# Mutating an antibody Fv against HypA

The target is the hydrogenase maturation factor HypA from Sporolactobacillus.

Target sequence: MHEMGLMEDAIQIVSEDAEKHGFRNIDSVTLIVGDLSNVLPDALQFAFEAIKRSGESPLLSAQTRLDLIRERGRAKCTVCEIEYEPTQYLAICPECGMPFGVLLSGETFKIESYEGS

Starting Fv, with VH and VL each numbered sequentially: VH: DVQLQESGPSLVKPSQTLSLTCSVTGDFTLFNSLSWIRKFPGNRLEYMGYVFFDGDTEYNPSLKSRISITRDTSKNQYYLDLNSVTTEDTATYYCANYLGSYWGQGTLVTVSA VL: DIVLTQSPATLSVTPGNSVSLSCRASQSVYSHLHWYQQKSHESPRLLIKYYWYRESGIPSRFRGRGRGTRFRLSINSVETEDFGMYFCQQSDEFPYTFGGGTKLEIK

In silico complex, binder last:
């Protein structure tokens, strides 16, 4: 599952940094998820729960929280020069109906932060 | 696609055990996690508990160990047992997948002498 | 238990107008807030998961926002099929809990 691999990678990055800083626990992980990232929030959460229950990540506990921040999608039509919120990656312009939009935001998927203790 | 359907008695006497079955059809196998929720008269919803895909269960403390949620994965069936019912357990009972995307139609269970 | 307080309890609206429903949590639930619709004699229907993500098949006039303790569900240009009960639900801390609901009715 795509989101399982993404979550495993994120947890590895956070765990390695937490160990370098002497943390014994990861209390929360915060991810930015763009509207156009092709990442499903419920699949991320399900993957996170599965990794927590596996025990393979010793800094994670049942109390460790996954938090999600939305990145809104924005696009600009190269013909009409309007800015809009695209409904799909092709960024169909609502004014002219053509797929000439350039994405300004919404493709992000990344670790925003984590909290350790 | 995925369909959930509750079945069981519509009338149960006080002090008896309420037993319901949730039958699942369709492609449910990726996330075999199921919840029971009930709706009381007056539109109050209560999350009763769940069984996760790994068999782990969580029960609402308000049910004071009267509740048991079990499954038979070979039949794609999930079971709710609620012991020692009272008239306050009269509600519409729903099964739903853990993520809340799919719900059964609900079954009204009346607890009455 | 985390208490979810929904307001208003009843919201009367003329179709075509827009509304915003409020849900406040007694403690932060972070991103773990979901919205359901329930019409008379129907099962709950998931609208929004994780405060903003619209469930497949839900019209774009439904939008969620907020995070932490304060959340809103917006319905732009209300249609006649939108009347019914709306519930928020948190999944941050077990037992998961529902709000008391907002009834959306025709004015």
């Amino acid at each position: 599952m795509h989101e399982m691999g993404l979550m495993e990678d994120a947890i590895q990055i956070v765990s390695e940094d937490a160990e370098k800083h002497g943390f014994r626990n990861i209390d929360s992980v915060t991810l930015i998820v763009g509207d156009l990232s092709n990442v499903l929030p419920d699949a991320l959460q399900f993957a996170f729960e599965a990794i927590k229950r596996s025990g393979e990540s010793p800094l994670l506990s049942a109390q460790t929280r996954l938090d999600l921040i939305r990145e809104r999608g924005r696009a600009k039509c190269t013909v009409c020069e309007i800015e809009y919120e695209p409904t799909q990656y092709l960024a169909i312009c609502p004014e002219c109906g053509m797929p000439f939009g350039v994405l300004l935001s919404g493709e992000t998927f990344k670790i925003e932060s984590y909290e350790g203790s | 696609d995925v369909q959930l359907q509750e079945s069981g008695p519509s009338l149960v006497k006080p002090s008896q055990t309420l037993s319901l079955t949730c039958s699942v059809t369709g492609d449910f196998t990726l996330f075999n996690s199921l919840s029971w929720i009930r709706k009381f008269p007056g539109n109050r919803l209560e999350y009763m508990g769940y069984v996760f895909f790994d068999g782990d269960t969580e029960y609402n403390p308000s049910l004071k160990s009267r509740i048991s949620i079990t499954r038979d994965t070979s039949k794609n069936q999930y079971y709710l047992d609620l012991n020692s019912v009272t008239t306050e357990d009269t509600a519409t009972y729903y099964c739903a997948n853990y993520l809340g995307s799919y719900w059964g139609q609900g079954t009204l269970v009346t607890v009455s002498a | 238990d985390i208490v979810l307080t929904q307001s208003p309890a009843t919201l009367s609206v003329t179709p075509g107008n827009s509304v915003s429903l409020s849900c406040r949590a007694s403690q932060s639930v972070y991103s773990h807030l979901h919205w359901y619709q329930q019409k008379s004699h129907e099962s709950p229907r998931l609208l929004i998961k994780y405060y903003w993500y619209r469930e497949s098949g839900i019209p774009s006039r439904f939008r969620g926002r907020g995070r932490g303790t304060r959340f809103r569900l917006s319905i732009n240009s209300v249609e006649t099929e939108d009347f019914g009960m709306y519930f928020c639900q948190q999944s941050d801390e077990f037992p998961y809990t529902f709000g008391g609901g907002t009834k959306l009715e025709i004015k």

All structures and outcomes described here are model predictions, and none has been checked by experiment.

## 1. VL Y53K

VL Y53, in CDR-L2, packed against the target's L40 and P41. With lysine in its place, the mutant was predicted to bind worse than the parent, the starting Fv. No reliable pose emerged. Leucine and proline offer a nonpolar surface, which probably suits a flat ring better than a flexible, charged chain.

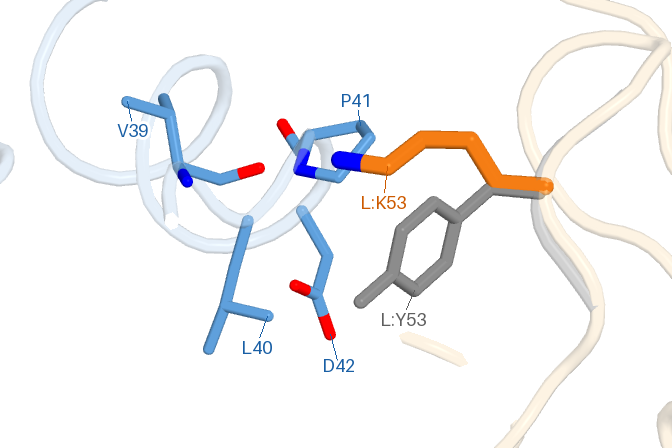
VL Y53K laid onto the parent's pose, with the old side chain in gray, the new one in orange and target V39, L40, P41 and D42 in blue. The close-ups each come from a single predicted structure, whose polar contacts are dashed; the discussion ignores those that don't recur across predictions.

## 2. VL Y51V

The neighboring VL Y51 hydrogen-bonded to the backbone of target L68 and R70 and lay against R70. Computed binding fell sharply with valine, and the complex could not be modelled with confidence. Short and branched, valine likely lacked the reach to engage this target strand as tyrosine had.

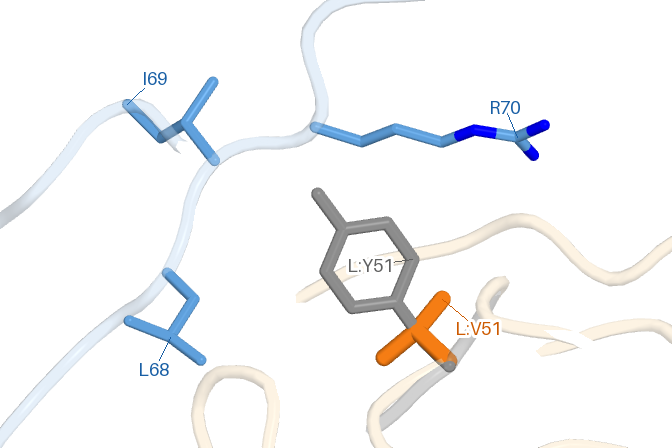
VL Y51V beside target L68, I69 and R70.

## 3. VL Y30D

In CDR-L1, VL Y30 rested on R65 and D67 of the same target strand. Aspartate was strongly disfavored by the calculation and left the pose uncertain. Although it might have paired with R65, it removed the ring's packing surface and would have put a negative charge near D67.

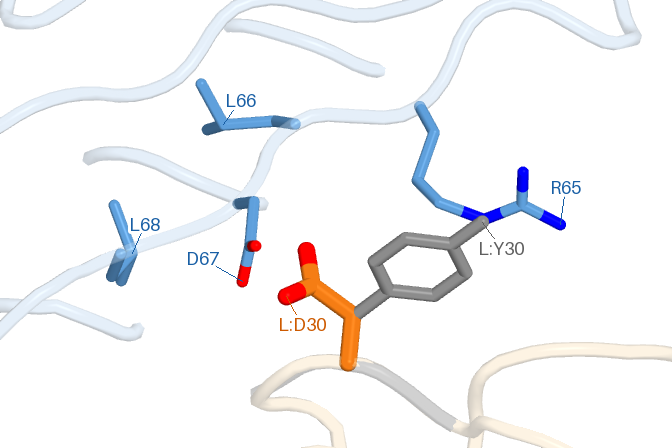
VL Y30D overlaid on the parent's pose, near target R65, L66, D67 and L68.

## 4. VL Y53V

This mutation replaced the VL Y53 ring, which covered target L40 and P41, with valine. The mutant was expected to be a weaker binder and had no dependable pose. Since valine is nonpolar, lysine's charge was probably not the whole problem earlier: the site seemed to need the ring's breadth.

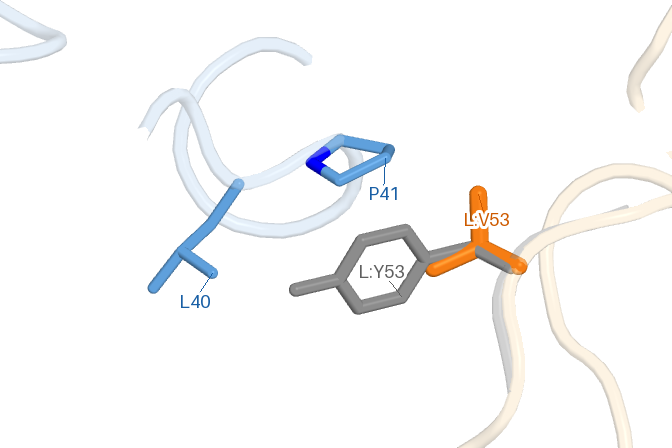
VL Y53V superposed on the parent's pose, with target L40 and P41.

## 5. VH S33T and VL S31R

VH S33, in CDR-H1, only grazed target F46. VL S31, in CDR-L1, hydrogen-bonded to target D67 through backbone and side chain, and to the backbone of L68, which it also packed against. The pair was predicted to bind much worse, with no trustworthy pose. A bulky arginine may have disrupted serine's close fit to the strand, but neither mutation was tested alone.

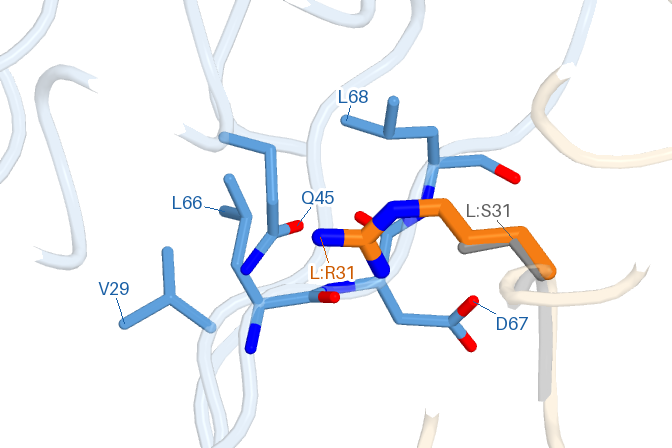
VL S31R placed on the parent's pose, among target V29, Q45, L66, D67 and L68.

## 6. VH L30F and VL D92L

VH L30, in CDR-H1, had no lasting contact with the target, while VL D92, in CDR-L3, formed a salt bridge with target R65. Computed binding went up, and this mutant became the parent.

VH F30 now packed on target M1. VL L92 only brushed R65, and VL Y51 stopped packing on target R70. The added nonpolar contact may have outweighed these losses, although exposed salt bridges often contribute little anyway. The gain could not be assigned to either mutation.

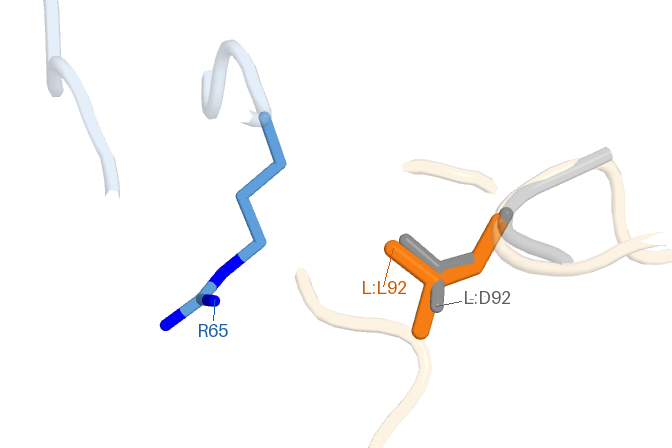
VL D92L next to target R65.

## 7. VH F52L

VH F52, in CDR-H2, lay against E49 and R53 on a target helix. With leucine, the Fv was expected to be a far weaker binder, and its placement became unreliable. An aromatic face can cover the long side chains of these residues and interact with arginine's positive charge, which leucine presumably could not match.

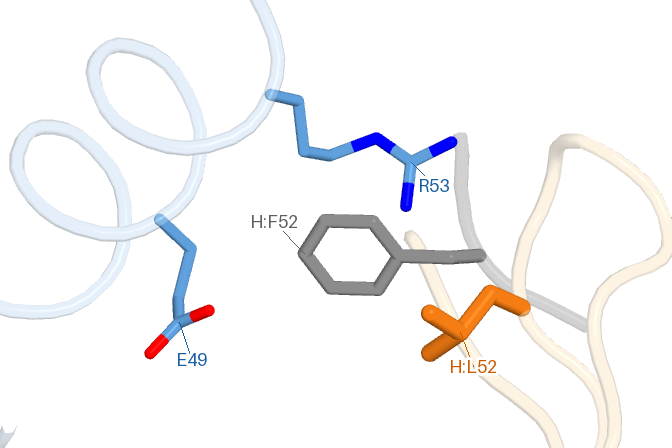
VH F52L with target E49 and R53.

## 8. VH L99F

VH L99, in CDR-H3, packed on target D42. Phenylalanine was strongly favored by the calculation and was carried forward.

The ring kept the D42 contact and extended to Q45 and F46, a turn farther along the target helix. VL Y51 also regained its packing on target R70. The larger side chain probably filled space that leucine had left open, adding an aromatic partner for F46.

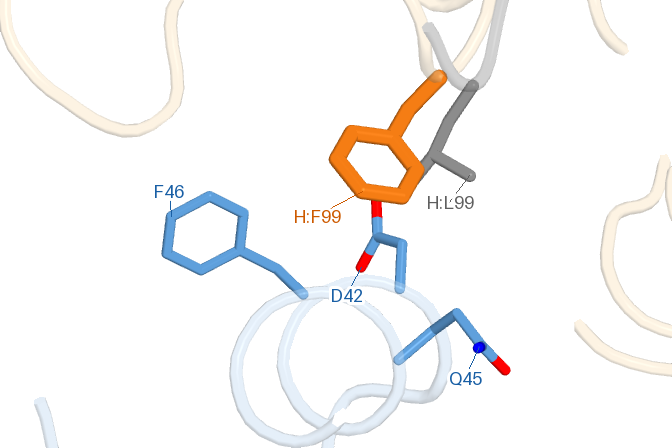
VH L99F against target D42, Q45 and F46.

## 9. VH N32D

VH N32, in CDR-H1, made no persistent contact with the target. The aspartate mutant was predicted to bind better and became the new parent.

VH D32 did not engage the target either, but nearby VH F30 recovered its packing on target M1, which had lapsed in the parent. Aspartate may have helped position the loop, though the contacts did not establish a cause.

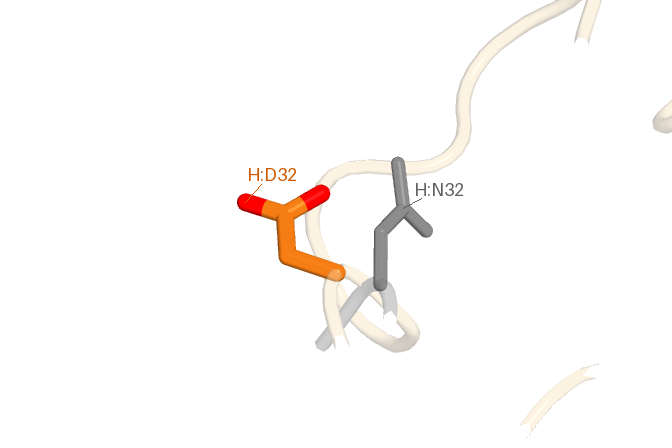
VH N32D, with no target residue close enough to be drawn.

## 10. VL W52F

VL W52, in CDR-L2, spanned target V33, P41, L68 and R70. Shrinking it to phenylalanine sent computed binding steeply down, so tryptophan stayed. The smaller ring still met V33 and R70 but lost P41 and L68. Aromatic character alone seemed insufficient, and the full width of the indole was probably needed to cover this largely nonpolar patch.

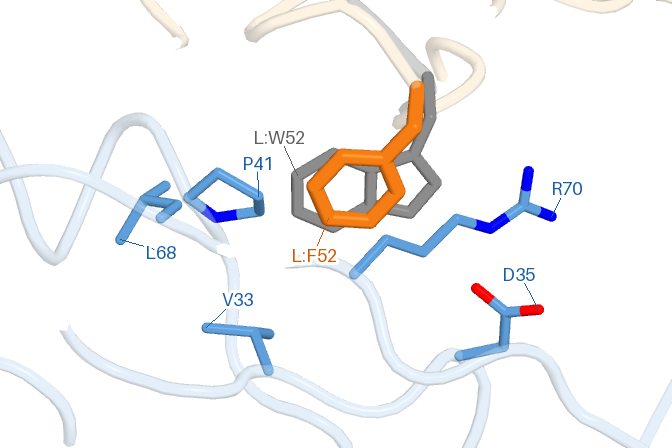
VL W52F surrounded by target V33, D35, P41, L68 and R70.

## 11. VH F53M and VL L92R

VH F53, in CDR-H2, packed on target F46 and A50, and VL L92 lightly touched target R65. The calculation heavily disfavored the combination.

VH M53 kept F46 but lost A50. VL R92 packed on R65 and made a backbone hydrogen bond to it, but brought like charges together, and VL Y30 lost its own packing on R65. Poorer helix coverage, charge repulsion or both may have outweighed the new contacts.

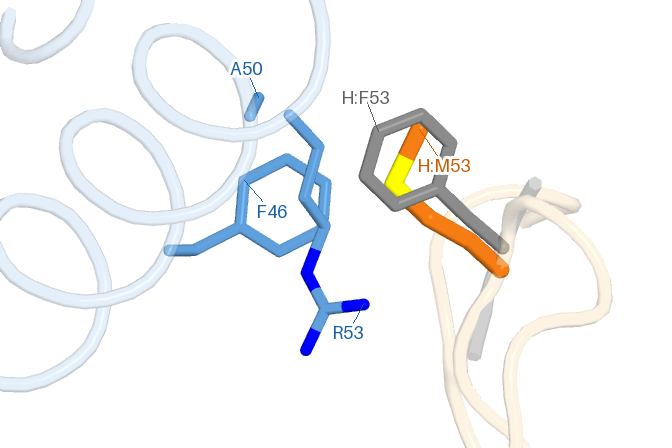
VH F53M near target F46, A50 and R53.

## 12. VH F31D and VL S91T

VH F31, in CDR-H1, had originally packed on target F46 but by now only skimmed D42. VL S91, in CDR-L3, had no stable target contact. Computed binding was essentially unchanged, and the parent was kept.

VH D31 grazed F46, and VL T91 stayed off the target. VH F30 gained packing on target D42, and VH F53 on target R53. Both mutated positions appeared peripheral in this parent.

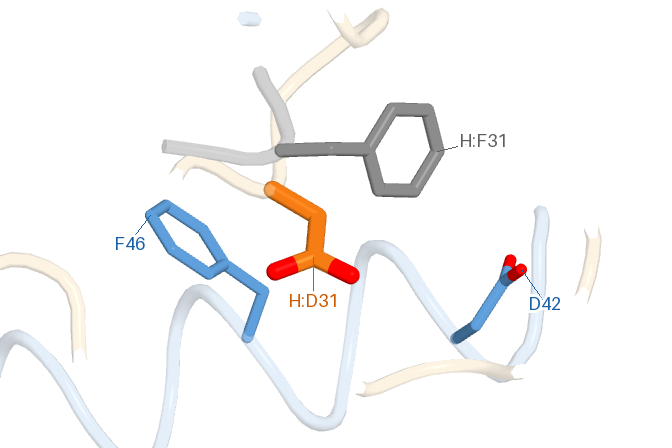
VH F31D alongside target D42 and F46.

## 13. VL E55D

VL E55, in CDR-L2, sat near the like charge of target D42. The shorter aspartate was predicted to bind about as well and was not adopted. It withdrew from D42, while VH F53 picked up packing on target R53. The repulsion had probably been mild, leaving little to gain from relieving it.

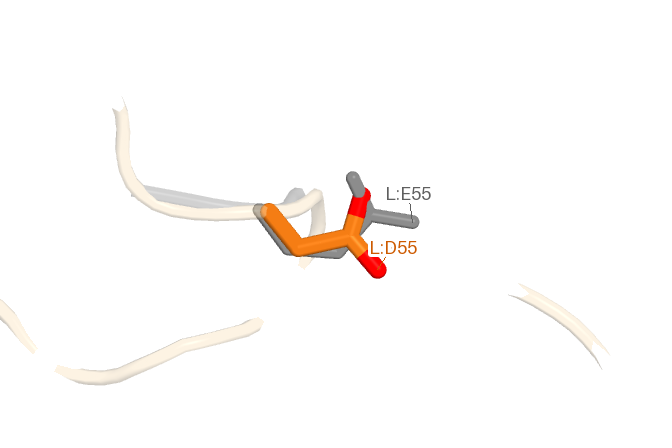
VL E55D, with no target residue within drawing range.

## 14. VL Y53V

Valine was tried again in the current parent, where VL Y53 still packed on target L40 and P41. This time the mutant was expected to be a much weaker binder. Valine touched P41 but no longer reached L40, and VH F30 lost target M1. This supported the earlier inference that the patch needs a broad side chain.

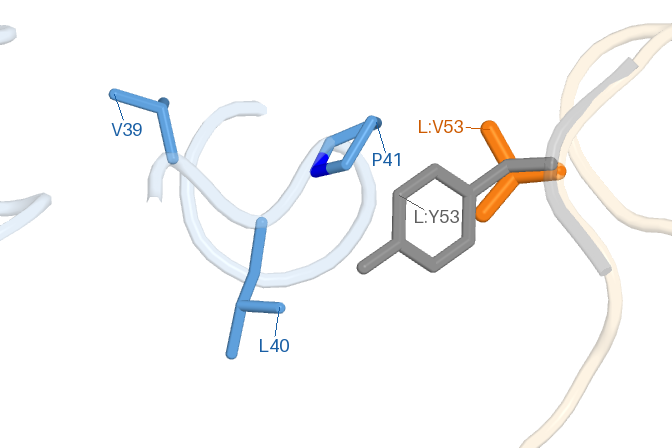
VL Y53V beside target V39, L40 and P41.

## 15. VL Y30N and VL Y53V

In the parent, VL Y30 lay on target R65 and D67, and VL Y53 on target L40 and P41. Replacing both lowered computed binding greatly.

VL N30 retained only D67, and VL V53 only P41. Farther away, VH F30 lost target M1, and VH F99 lost target D42 and Q45, suggesting a shift of the whole Fv. Since VL Y53V alone had already caused a large predicted drop, asparagine's share was unclear.

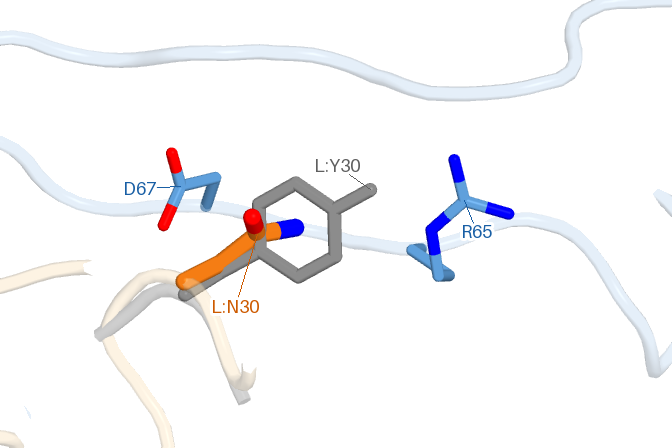
VL Y30N with target R65 and D67.

## 16. VH F31L and VL Y50F

VH F31 made only glancing contact with target D42, whereas VL Y50, in CDR-L2, packed on target P41, D42, Q45 and L68. The calculation rated the mutant about level with the parent, which was retained.

VL F50 preserved all that packing, so the ring seemed to matter more than the hydroxyl. VH L31 had no regular target contact, again suggesting a tolerant position. Framework VL R63 came near the like charge of target R70.

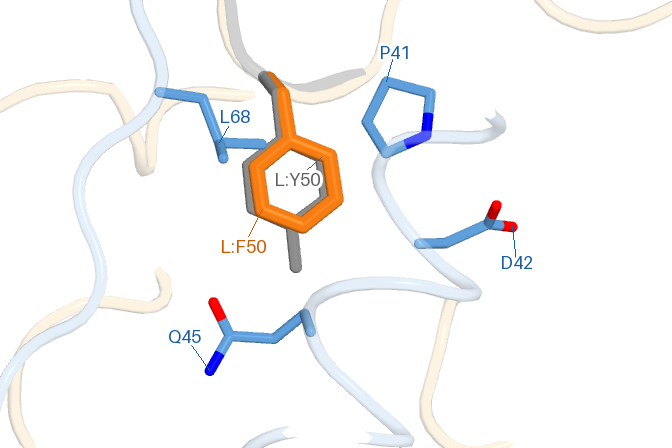
VL Y50F amid target P41, D42, Q45 and L68.

## 17. VL Y51P and VL L92P

VL Y51 packed on target R70 and hydrogen-bonded to its backbone, while VL L92 just brushed target R65. With both prolines, the Fv was predicted to bind far worse.

Neither proline held a target contact. VL Y50 gained a hydrogen bond to target D42 but lost Q45, VL S31 stopped packing on target L68, and VL Y53 lost target L40. Losing VL Y51 plausibly contributed, given the valine result, although either proline could have distorted its loop.

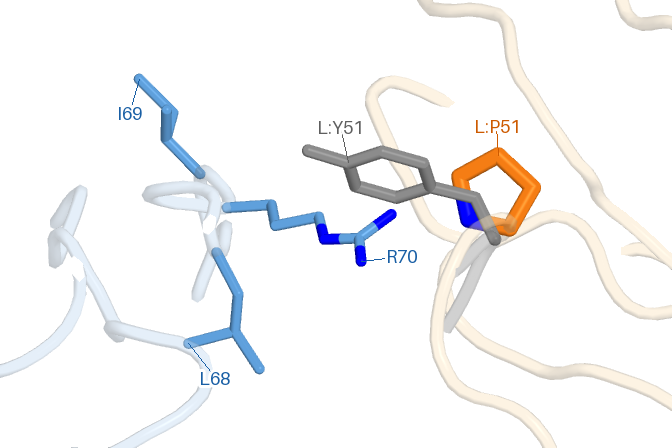
VL Y51P near target L68, I69 and R70.

## The resulting design

The best design was mutant 9, carrying VH L30F, VH N32D, VH L99F and VL D92L. It had a confidently modelled interface and was predicted to bind far better than the starting Fv.

Final sequences: VH: DVQLQESGPSLVKPSQTLSLTCSVTGDFTFFDSLSWIRKFPGNRLEYMGYVFFDGDTEYNPSLKSRISITRDTSKNQYYLDLNSVTTEDTATYYCANYFGSYWGQGTLVTVSA VL: DIVLTQSPATLSVTPGNSVSLSCRASQSVYSHLHWYQQKSHESPRLLIKYYWYRESGIPSRFRGRGRGTRFRLSINSVETEDFGMYFCQQSLEFPYTFGGGTKLEIK

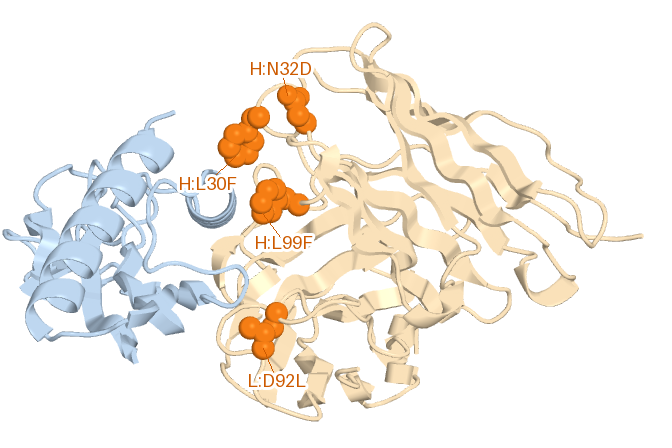
The whole final complex, with the target in pale blue, the Fv in pale orange and side chains that differ from the start as orange spheres.

## What HypA wants from a binder

Along the target helix from D42 to R53, the predictions favored aromatic rings. Phenylalanine at VH 99 gave the largest gain, and phenylalanine at VH 52 outperformed leucine. VH F53 and VH F30 also packed around target F46, though they were only tested in pairs. VH D32 was favored without touching the target. Salt bridges from VH D54 and D56 to target R53, and from VL K49 to target D42, persisted but were never probed.

On the target's nonpolar patch around V33, L40, P41 and L68, the predictions favored large rings: tryptophan at VL 52 and tyrosine at VL 53, with tyrosine or phenylalanine apparently acceptable at VL 50. Along the target strand from R65 to R70, they favored keeping VL Y30, VL Y51 and probably the small, hydrogen-bonding VL S31.

VH 31 and VL 55 tolerated the changes tried, and the VL 92 salt bridge appeared dispensable. Arginine or proline at VL 92 warrants caution, although each was tested only with another mutation. Above all, the predictions argued against trading well-packed rings for smaller or charged side chains, even beside charged target residues.